Q: How does a binder grip a surface of loops and strand edges that mixes greasy side chains, charges and exposed backbone? The target is a bacterial non-heme iron oxygenase ferredoxin subunit, and the binder is a nanobody.

Target: MAEWVQATTVDAVPEGGGVEVTVNGRIVAVFRVGEEFFALDGICPHAGGPLGKGRLDGTVVTCPWHGWQFDVRTGEHCLNPNICQASFPVKVEDGKVFVQL

Starting nanobody: QVQLVESGGSLVQPGGSLRLSCAASGRTSRIKTMGWFRQAPGKEREFVAAININGGSTNYADSAKGRFTLSRDNTKNTVYLQMNSLKPDDTAVYYCAASNYANVPTSESDYKYWGQGTQVTVSS

Predicted complex (target, then binder):
Amino acid sequence: MAEWVQATTVDAVPEGGGVEVTVNGRIVAVFRVGEEFFALDGICPHAGGPLGKGRLDGTVVTCPWHGWQFDVRTGEHCLNPNICQASFPVKVEDGKVFVQL
Amino acid sequence: QVQLVESGGSLVQPGGSLRLSCAASGRTSRIKTMGWFRQAPGKEREFVAAININGGSTNYADSAKGRFTLSRDNTKNTVYLQMNSLKPDDTAVYYCAASNYANVPTSESDYKYWGQGTQVTVSS
């Protein structure tokens, strides 16, 4: 069973946006959509851009370097679903956001 | 193209147990969550329980907590629902469902693939 690791806090993730965090040496993007949180590998597969710093429109994040777009719920690229970013389960406990890598 | 096949539905007495199975086949590489919904006559389909097949995280509906247990066999692409202490209120068609979401969703609209259902009847 994969371990839960604290990635950030609820207050650190703006609603409708995301943050980039480092969790056990891995860069992770954590997104907040309403009351839900989602996590993707933070390194865009195109050229390594910082997905956690991308613009979030609903459930779609846009990489700030070259504009590739991913669904944060699944990690799938919006135009080519054969391209898929790693996605991780998220839970919230006591104002803390955990991811399961 | 993913196929989900349920088995194990039966008639049991109150207090009895059943084990449901759901085997996934086809292009299963994007499936991250598998689980169970149920629909009793005259009611809307409702979430029962689901598990992330990689990390093993679970969600259970309140009606299932403490009585139902999920498990998985990744070598067979199969999830199981062990149902104990069954009550007449558990009578329903049980549907296997699968999702591409890593967060174990509880809404049926977040599940992309569905089985045909297996009937569970709990009757004295």
């Amino acid at each position: 069973m994969a371990e839960w690791v604290q990635a950030t806090t609820v207050d650190a993730v703006p609603e409708g946006g995301g943050v980039e965090v480092t969790v056990n040496g891995r860069i992770v993007a954590v997104f907040r959509v309403g009351e839900e949180f989602f996590a993707l590998d933070g390194i865009c597969p195109h050229a390594g851009g910082p997905l956690g710093k991308g613009r979030l429109d609903g459930t779609v994040v846009t990489c700030p370097w070259h504009g590739w777009q991913f669904d944060v719920r699944t990690g799938e690229h919006c135009l080519n679903p054969n391209i898929c970013q790693a996605s991780f389960p998220v839970k919230v406990e006591d104002g803390k956001v955990f991811v399961q890598l | 193209q993913v196929q989900l096949v349920e088995s194990g539905g039966s008639l049991v007495q109150p207090g009895g147990s059943l084990r449901l199975s759901c085997a996934a086949s086809g292009r299963t590489s994007r499936i991250k969550t598998m689980g169970w919904f149920r629909q009793a006559p005259g009611k809307e389909r409702e979430f029962v329980a689901a598990i992330n097949i990689n990390g093993g995280s679970t969600n259970y509906a309140d009606s299932a907590k403490g009585r139902f247990t999920l498990s998985r066999d990744n070598t067979k692409n199969t999830v199981y629902l062990q149902m104990n202490s069954l009550k007449p209120d558990d009578t329903a068609v049980y549907y296997c469902a699968a999702s591409n979401y890593a967060n174990v969703p509880t809404s049926e609209s977040d599940y992309k693939y569905w089985g045909q259902g297996t009937q569970v009847t709990v009757s004295s």

A: It must cover nonpolar patches while giving buried polar groups hydrogen-bond partners. All structures and binding effects here are computed, not measured, and may be mistaken. Numbering is sequential along each chain, not by an antibody scheme. Each step makes substitutions in the template, the best design so far.

Q: Where does Arg30Ile, in CDR1, land relative to the starting template?

A: Far below it in the predictions. Arg30 forms a salt bridge with target Glu76, hydrogen-bonds to the backbone of Pro81 and Asn82, and touches Cys84. Isoleucine is shorter and cannot make those polar bonds, a possible reason the variant has no reliable pose.

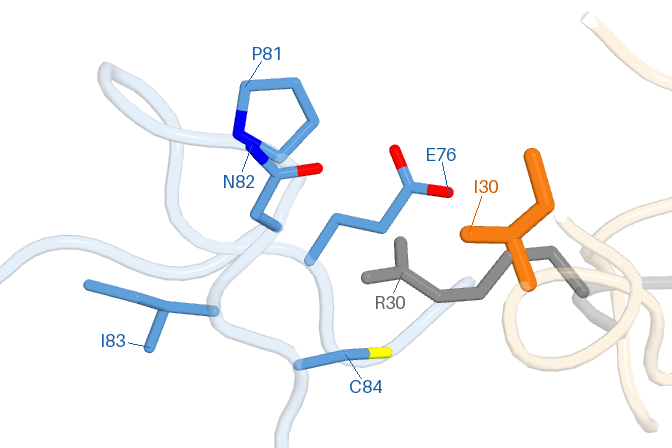
Arg30Ile near target Glu76, Pro81 and Asn82, with the old side chain gray, the new one orange and target residues blue. The close-ups each come from a single predicted structure, whose polar contacts are dashed; the text follows the consensus of the predictions, so the two can differ.

Q: Is Gly55Pro+Ser57Gly, in CDR2, predicted to bind less well than the template?

A: Yes, less well. Gly55 hydrogen-bonds through its backbone to target Gln100, while Ser57 grazes Trp4, Pro89 and Gln100. The variant's placement is uncertain. Proline restricts the backbone and lacks an amide hydrogen, but either substitution could be responsible.

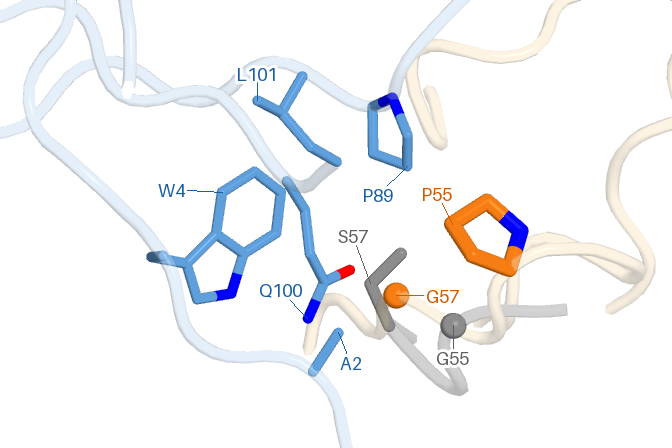
Gly55Pro+Ser57Gly near target Trp4, Pro89 and Gln100.

Q: True or false: Gly55Phe is predicted to bind less tightly than the template.

A: False; it is expected to bind far more tightly, and becomes the template. Phe55 keeps the backbone bond and lies against target Phe88, Pro89, Gln100 and Leu101. Covering this largely nonpolar patch apparently outweighs losses at binder Arg30, which gains contact with Pro81 but gives up its salt bridge and its hold on Asn82 and Cys84.

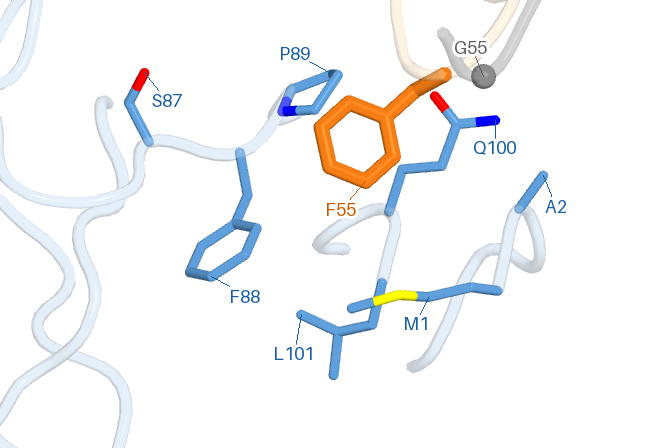
Gly55Phe near target Phe88, Pro89, Gln100 and Leu101.

Q: Where does Phe55Gly+Asn100Arg land?

A: Far below the template, as modelled. In CDR3, Arg100 still touches target Thr74 and turns asparagine's hydrogen bond with Glu76 into a salt bridge; binder Arg30 regains its own. Gly55 retains only a backbone bond, now to target Ala2. Losing the ring probably dominates, though arginine's effect is not isolated.

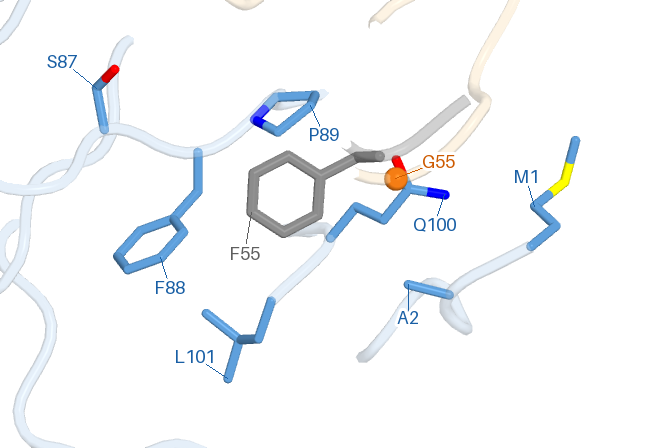
Phe55Gly near target Ala2, Phe88, Pro89 and Leu101.

Q: Is Thr33Val+Ser57Ala expected to bind less well?

A: No, better, and both substitutions enter the template. Position 57 trades a hydrogen bond to target Gln100 for nonpolar contact with Trp4 and Pro89, which suits a methyl group. Binder Phe55 shifts its backbone bond from Gln100 to Ala2. Position 33 has no persistent target contact either way, but could still contribute.

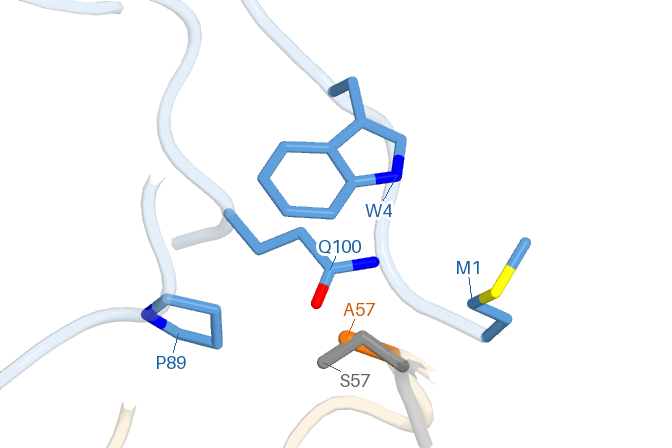
Ser57Ala near target Trp4, Pro89 and Gln100.

Q: True or false: Phe55Leu binds less tightly in the predictions.

A: True. Leucine keeps most of the ring's contacts and adds a backbone bond to target Gln100, but no longer reaches Leu101. A smaller hydrophobe seems to cover the patch less fully.

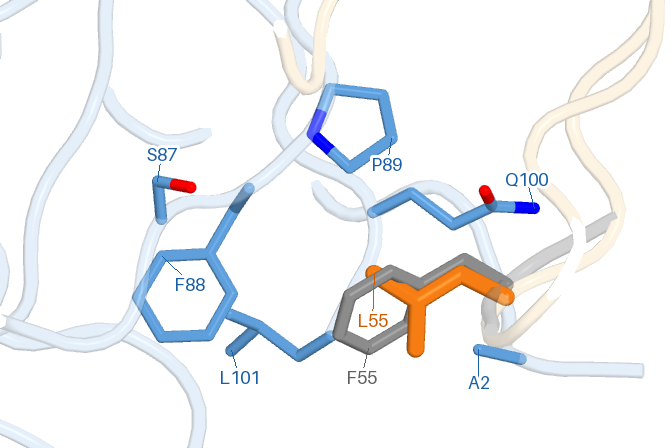
Phe55Leu near target Phe88, Pro89 and Leu101.

Q: Where does Phe55Gly+Ala57Ser fall?

A: Far below the template's predicted binding. Gly55 makes backbone bonds to target Ala2 and Gln100, and Ser57 only skims Trp4 and Pro89, where alanine sits snugly. Hydrogen bonds seem a poor replacement for nonpolar contact here.

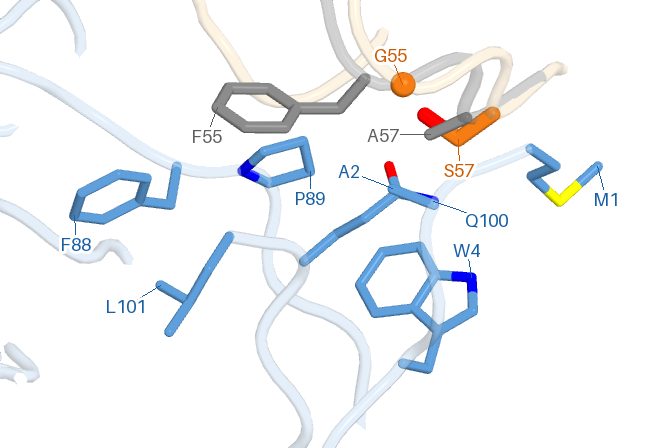
Phe55Gly+Ala57Ser near target Trp4, Phe88 and Pro89.

Q: Does Gly56Gln+Tyr101Lys weaken predicted binding?

A: Yes, greatly. Binder Tyr101, in CDR3, hydrogen-bonds to target Arg73 and rests against it and Thr74. Lysine keeps only the Arg73 contact and brings like charges together, a plausible penalty. Gln56, like glycine, hardly meets the target, though binder Phe55 loses its bond to Ala2. The two effects cannot be separated.

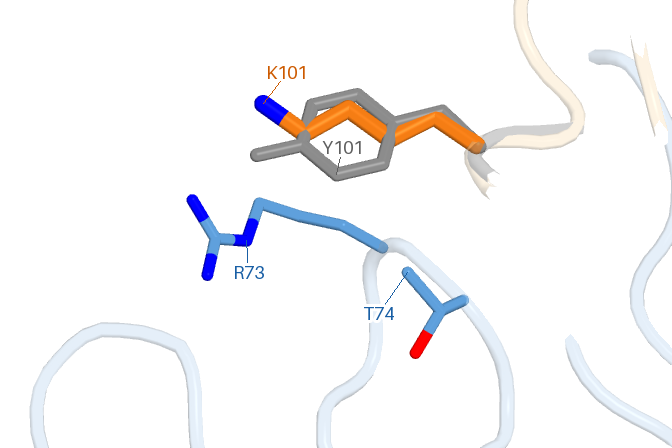
Tyr101Lys near target Arg73 and Thr74.

Q: True or false: Asn103Leu, in CDR3, is expected to bind less tightly.

A: True, far less, and no dependable pose emerges. Asn103 hydrogen-bonds to the backbone of target Phe37 and Val90. Leucine is similar in size but cannot satisfy those groups, suggesting that the amide is an anchor.

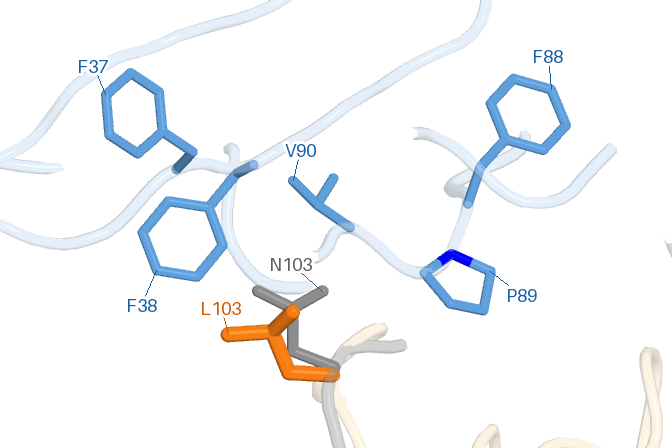
Asn103Leu near target Phe37 and Val90.

Q: Where does Ala102Lys+Asn103Gly land?

A: Far below the template in the predictions, with its placement unresolved. Ala102 nestles against target Ser87 and Phe88 and bonds backbone to backbone with Arg73. Lysine may crowd that spot, while glycine removes the neighboring amide; either could suffice.

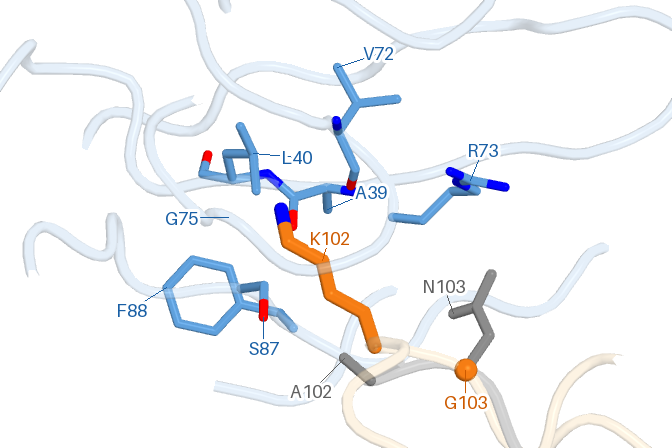
Ala102Lys+Asn103Gly laid onto the earlier design's pose, near target Arg73, Ser87 and Phe88.

Q: Is Asn100His predicted to bind less well?

A: No, better, so it becomes the template. Like asparagine, histidine touches target Thr74 and hydrogen-bonds to Glu76. Its ring may fit more closely, but the unchanged contacts do not explain the gain.

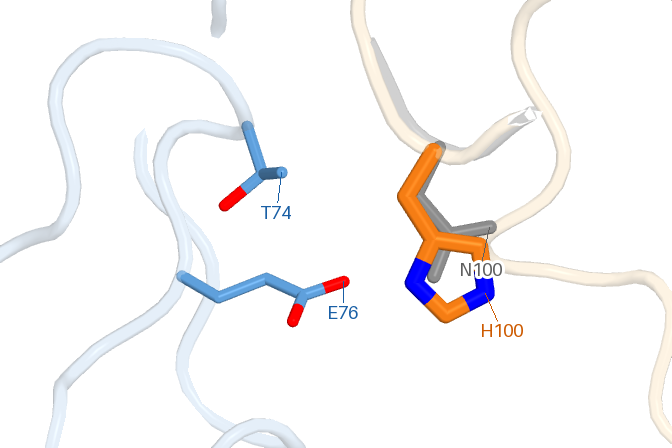
Asn100His near target Thr74 and Glu76.

Q: True or false: Tyr101Leu has weaker predicted binding.

A: True. Leucine still meets target Arg73, but loses the hydrogen bond to it and the contact with Thr74. Binder Ala102 also loses its backbone bond to Arg73. Nonpolar bulk alone seems insufficient.

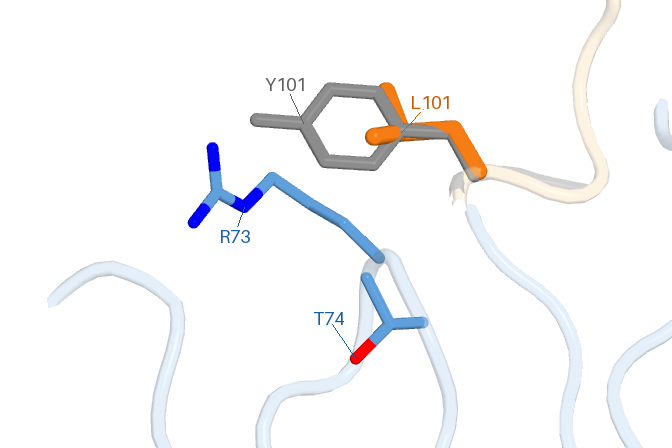
Tyr101Leu near target Arg73 and Thr74.

Q: Where does Tyr101Asp stand?

A: Below the template, as computed. Despite its opposite charge, aspartate touches target Arg73 without forming a salt bridge or keeping the hydrogen bond. Like lysine and leucine, it misses Thr74, hinting that a ring's shape matters.

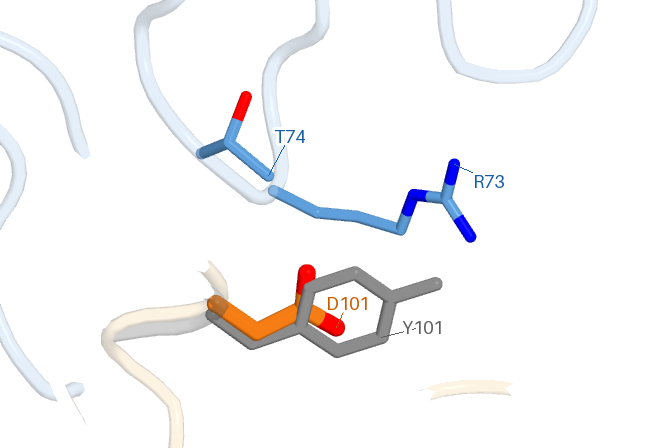
Tyr101Asp near target Arg73 and Thr74.

Q: Is Phe55Tyr+Ala57Gly expected to bind less well?

A: Yes, much less well. Tyr55 loses contact with target Phe88 and Leu101 and the backbone bond to Ala2, while Gly57 lets go of Trp4, Pro89 and Gln100. Binder Asn52 also leaves Pro89. The hydroxyl may suit this patch poorly, but the missing methyl could matter as much.

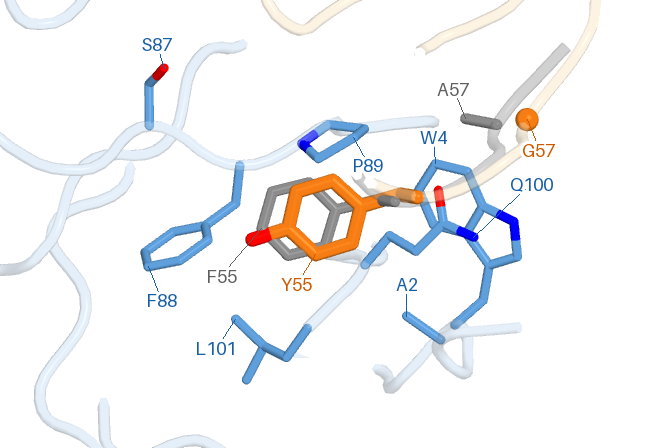
Phe55Tyr+Ala57Gly near target Trp4, Phe88, Pro89 and Leu101.

Q: True or false: Asn52His, in CDR2, is predicted to bind less tightly.

A: False; predicted binding is roughly equal, and the template stays. Both side chains lean on target Pro89, and histidine finds no new partner.

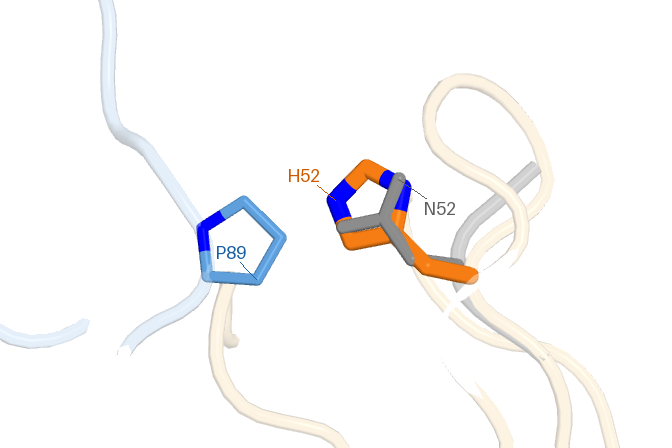
Asn52His near target Pro89.

Q: Where does Ser29Phe, in CDR1, land?

A: On par in the predictions, so it is not kept. Serine has no lasting target contact, whereas phenylalanine reaches target Asn82. A ring against a polar loop residue apparently earns little.

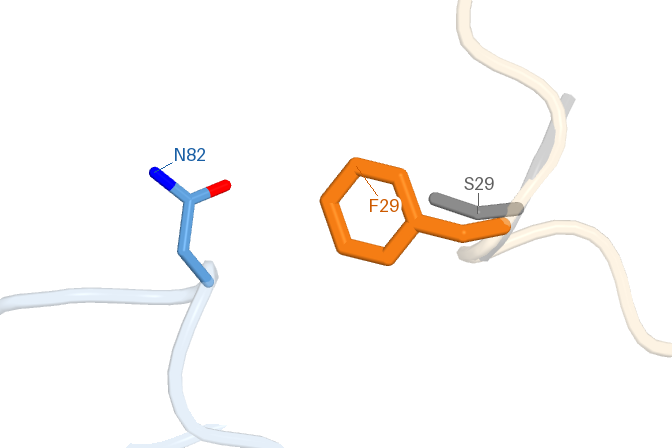
Ser29Phe near target Asn82.

Q: Does Asn52His+Pro105Thr lower predicted binding?

A: No, it improves it, and both join the template. His52 again touches target Pro89, and position 105 in CDR3 has no steady target contact before or after. Binder Ala57 leaves Pro89 and binder Asp110 approaches the like-charged target Glu36, so the contacts do not explain the gain. Since Asn52His alone is neutral, Thr105 or the pairing is implicated, perhaps through loop shape.

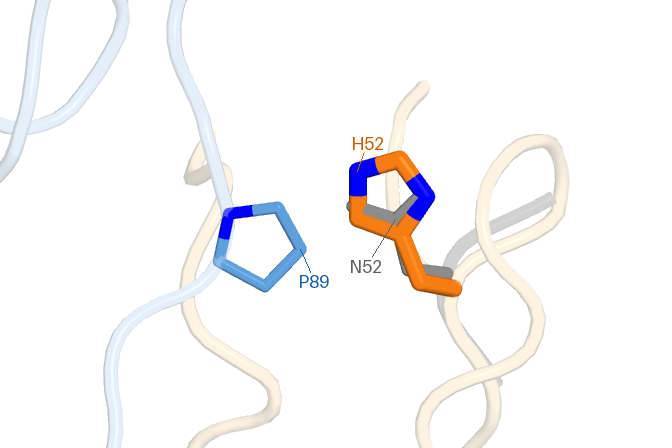
Asn52His near target Pro89.

Q: True or false: Arg27Lys+Tyr101His is expected to bind less tightly.

A: False; it comes out about equal, and the template stands. Lys27, in CDR1, loses arginine's glancing contact with target Asn82. His101 drops the hydrogen bond to target Arg73 but stays against both Arg73 and Thr74, while binder Ala57 regains Pro89 and a backbone bond to Gln100. The ring may matter more than tyrosine's hydrogen bond, though compensation is possible.

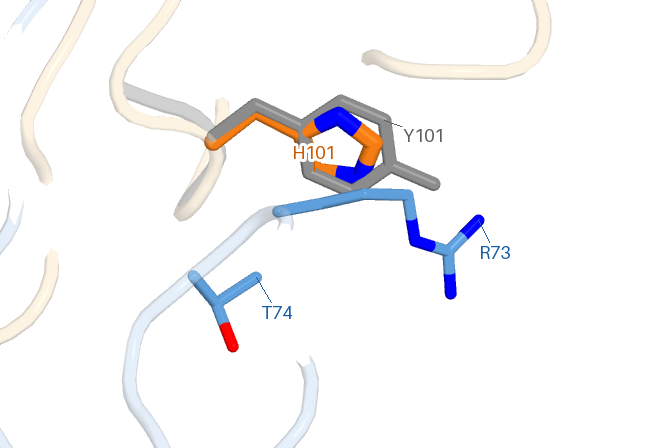
Tyr101His near target Arg73 and Thr74.

Q: Where does Arg30Tyr+Phe55Met land?

A: Below the template in predicted binding. Tyr30 keeps arginine's contacts with target Glu76 and Pro81, adding Cys84 and a hydrogen bond to the Pro81 backbone. Met55 loses contact with target Phe88 and fits less closely against Ala2. Poorer coverage there is a plausible cause, but neither substitution is isolated.

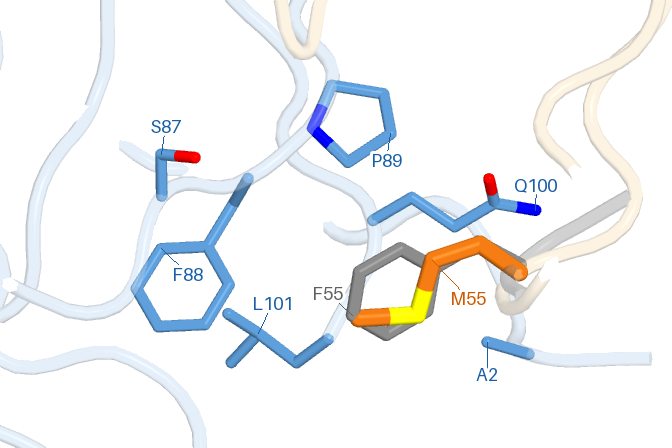
Phe55Met near target Ala2, Phe88, Pro89 and Leu101.

Q: Which design is best overall?

A: The one carrying Thr33Val+Asn52His+Gly55Phe+Ser57Ala+Asn100His+Pro105Thr. It is predicted to bind far better than the start, with a confidently modelled interface.

Final nanobody: QVQLVESGGSLVQPGGSLRLSCAASGRTSRIKVMGWFRQAPGKEREFVAAIHINFGATNYADSAKGRFTLSRDNTKNTVYLQMNSLKPDDTAVYYCAASHYANVTTSESDYKYWGQGTQVTVSS

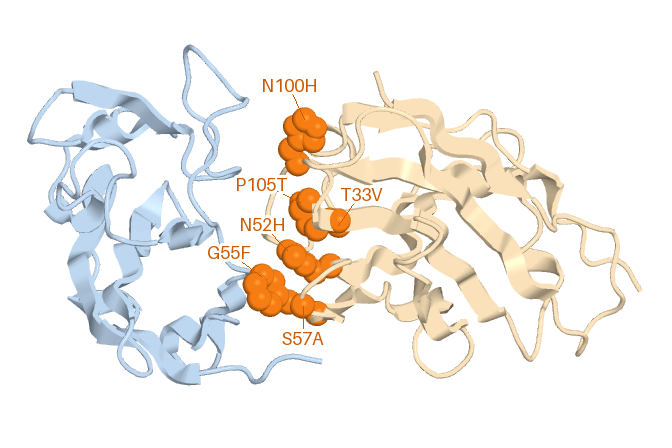
The whole final complex, with the target pale blue, the binder pale orange and side chains that differ from the start as orange spheres.

Q: What does this target want from a binder?

A: In CDR2, the predictions favor phenylalanine at 55, covering target Phe88, Pro89 and Leu101, with alanine at 57 beside Trp4. In CDR3, they favor histidine at 100 against target Thr74 and Glu76, a polar ring at 101 across Arg73 and Thr74, and asparagine at 103 for the backbone of Phe37 and Val90. Small Ala102 fits between, though it is never varied alone. In CDR1, arginine at 30 lies beside target Glu76 and Pro81, and Lys32, left untested, bonds to the Thr74 backbone.

The predictions disfavor isoleucine at binder position 30, glycine or leucine at 55, leucine or aspartate at 101, and loss of the amide at 103. A positive charge beside target Arg73 also looks risky. Added hydrogen bonds or salt bridges do not appear to make up for leaving the nonpolar patch uncovered.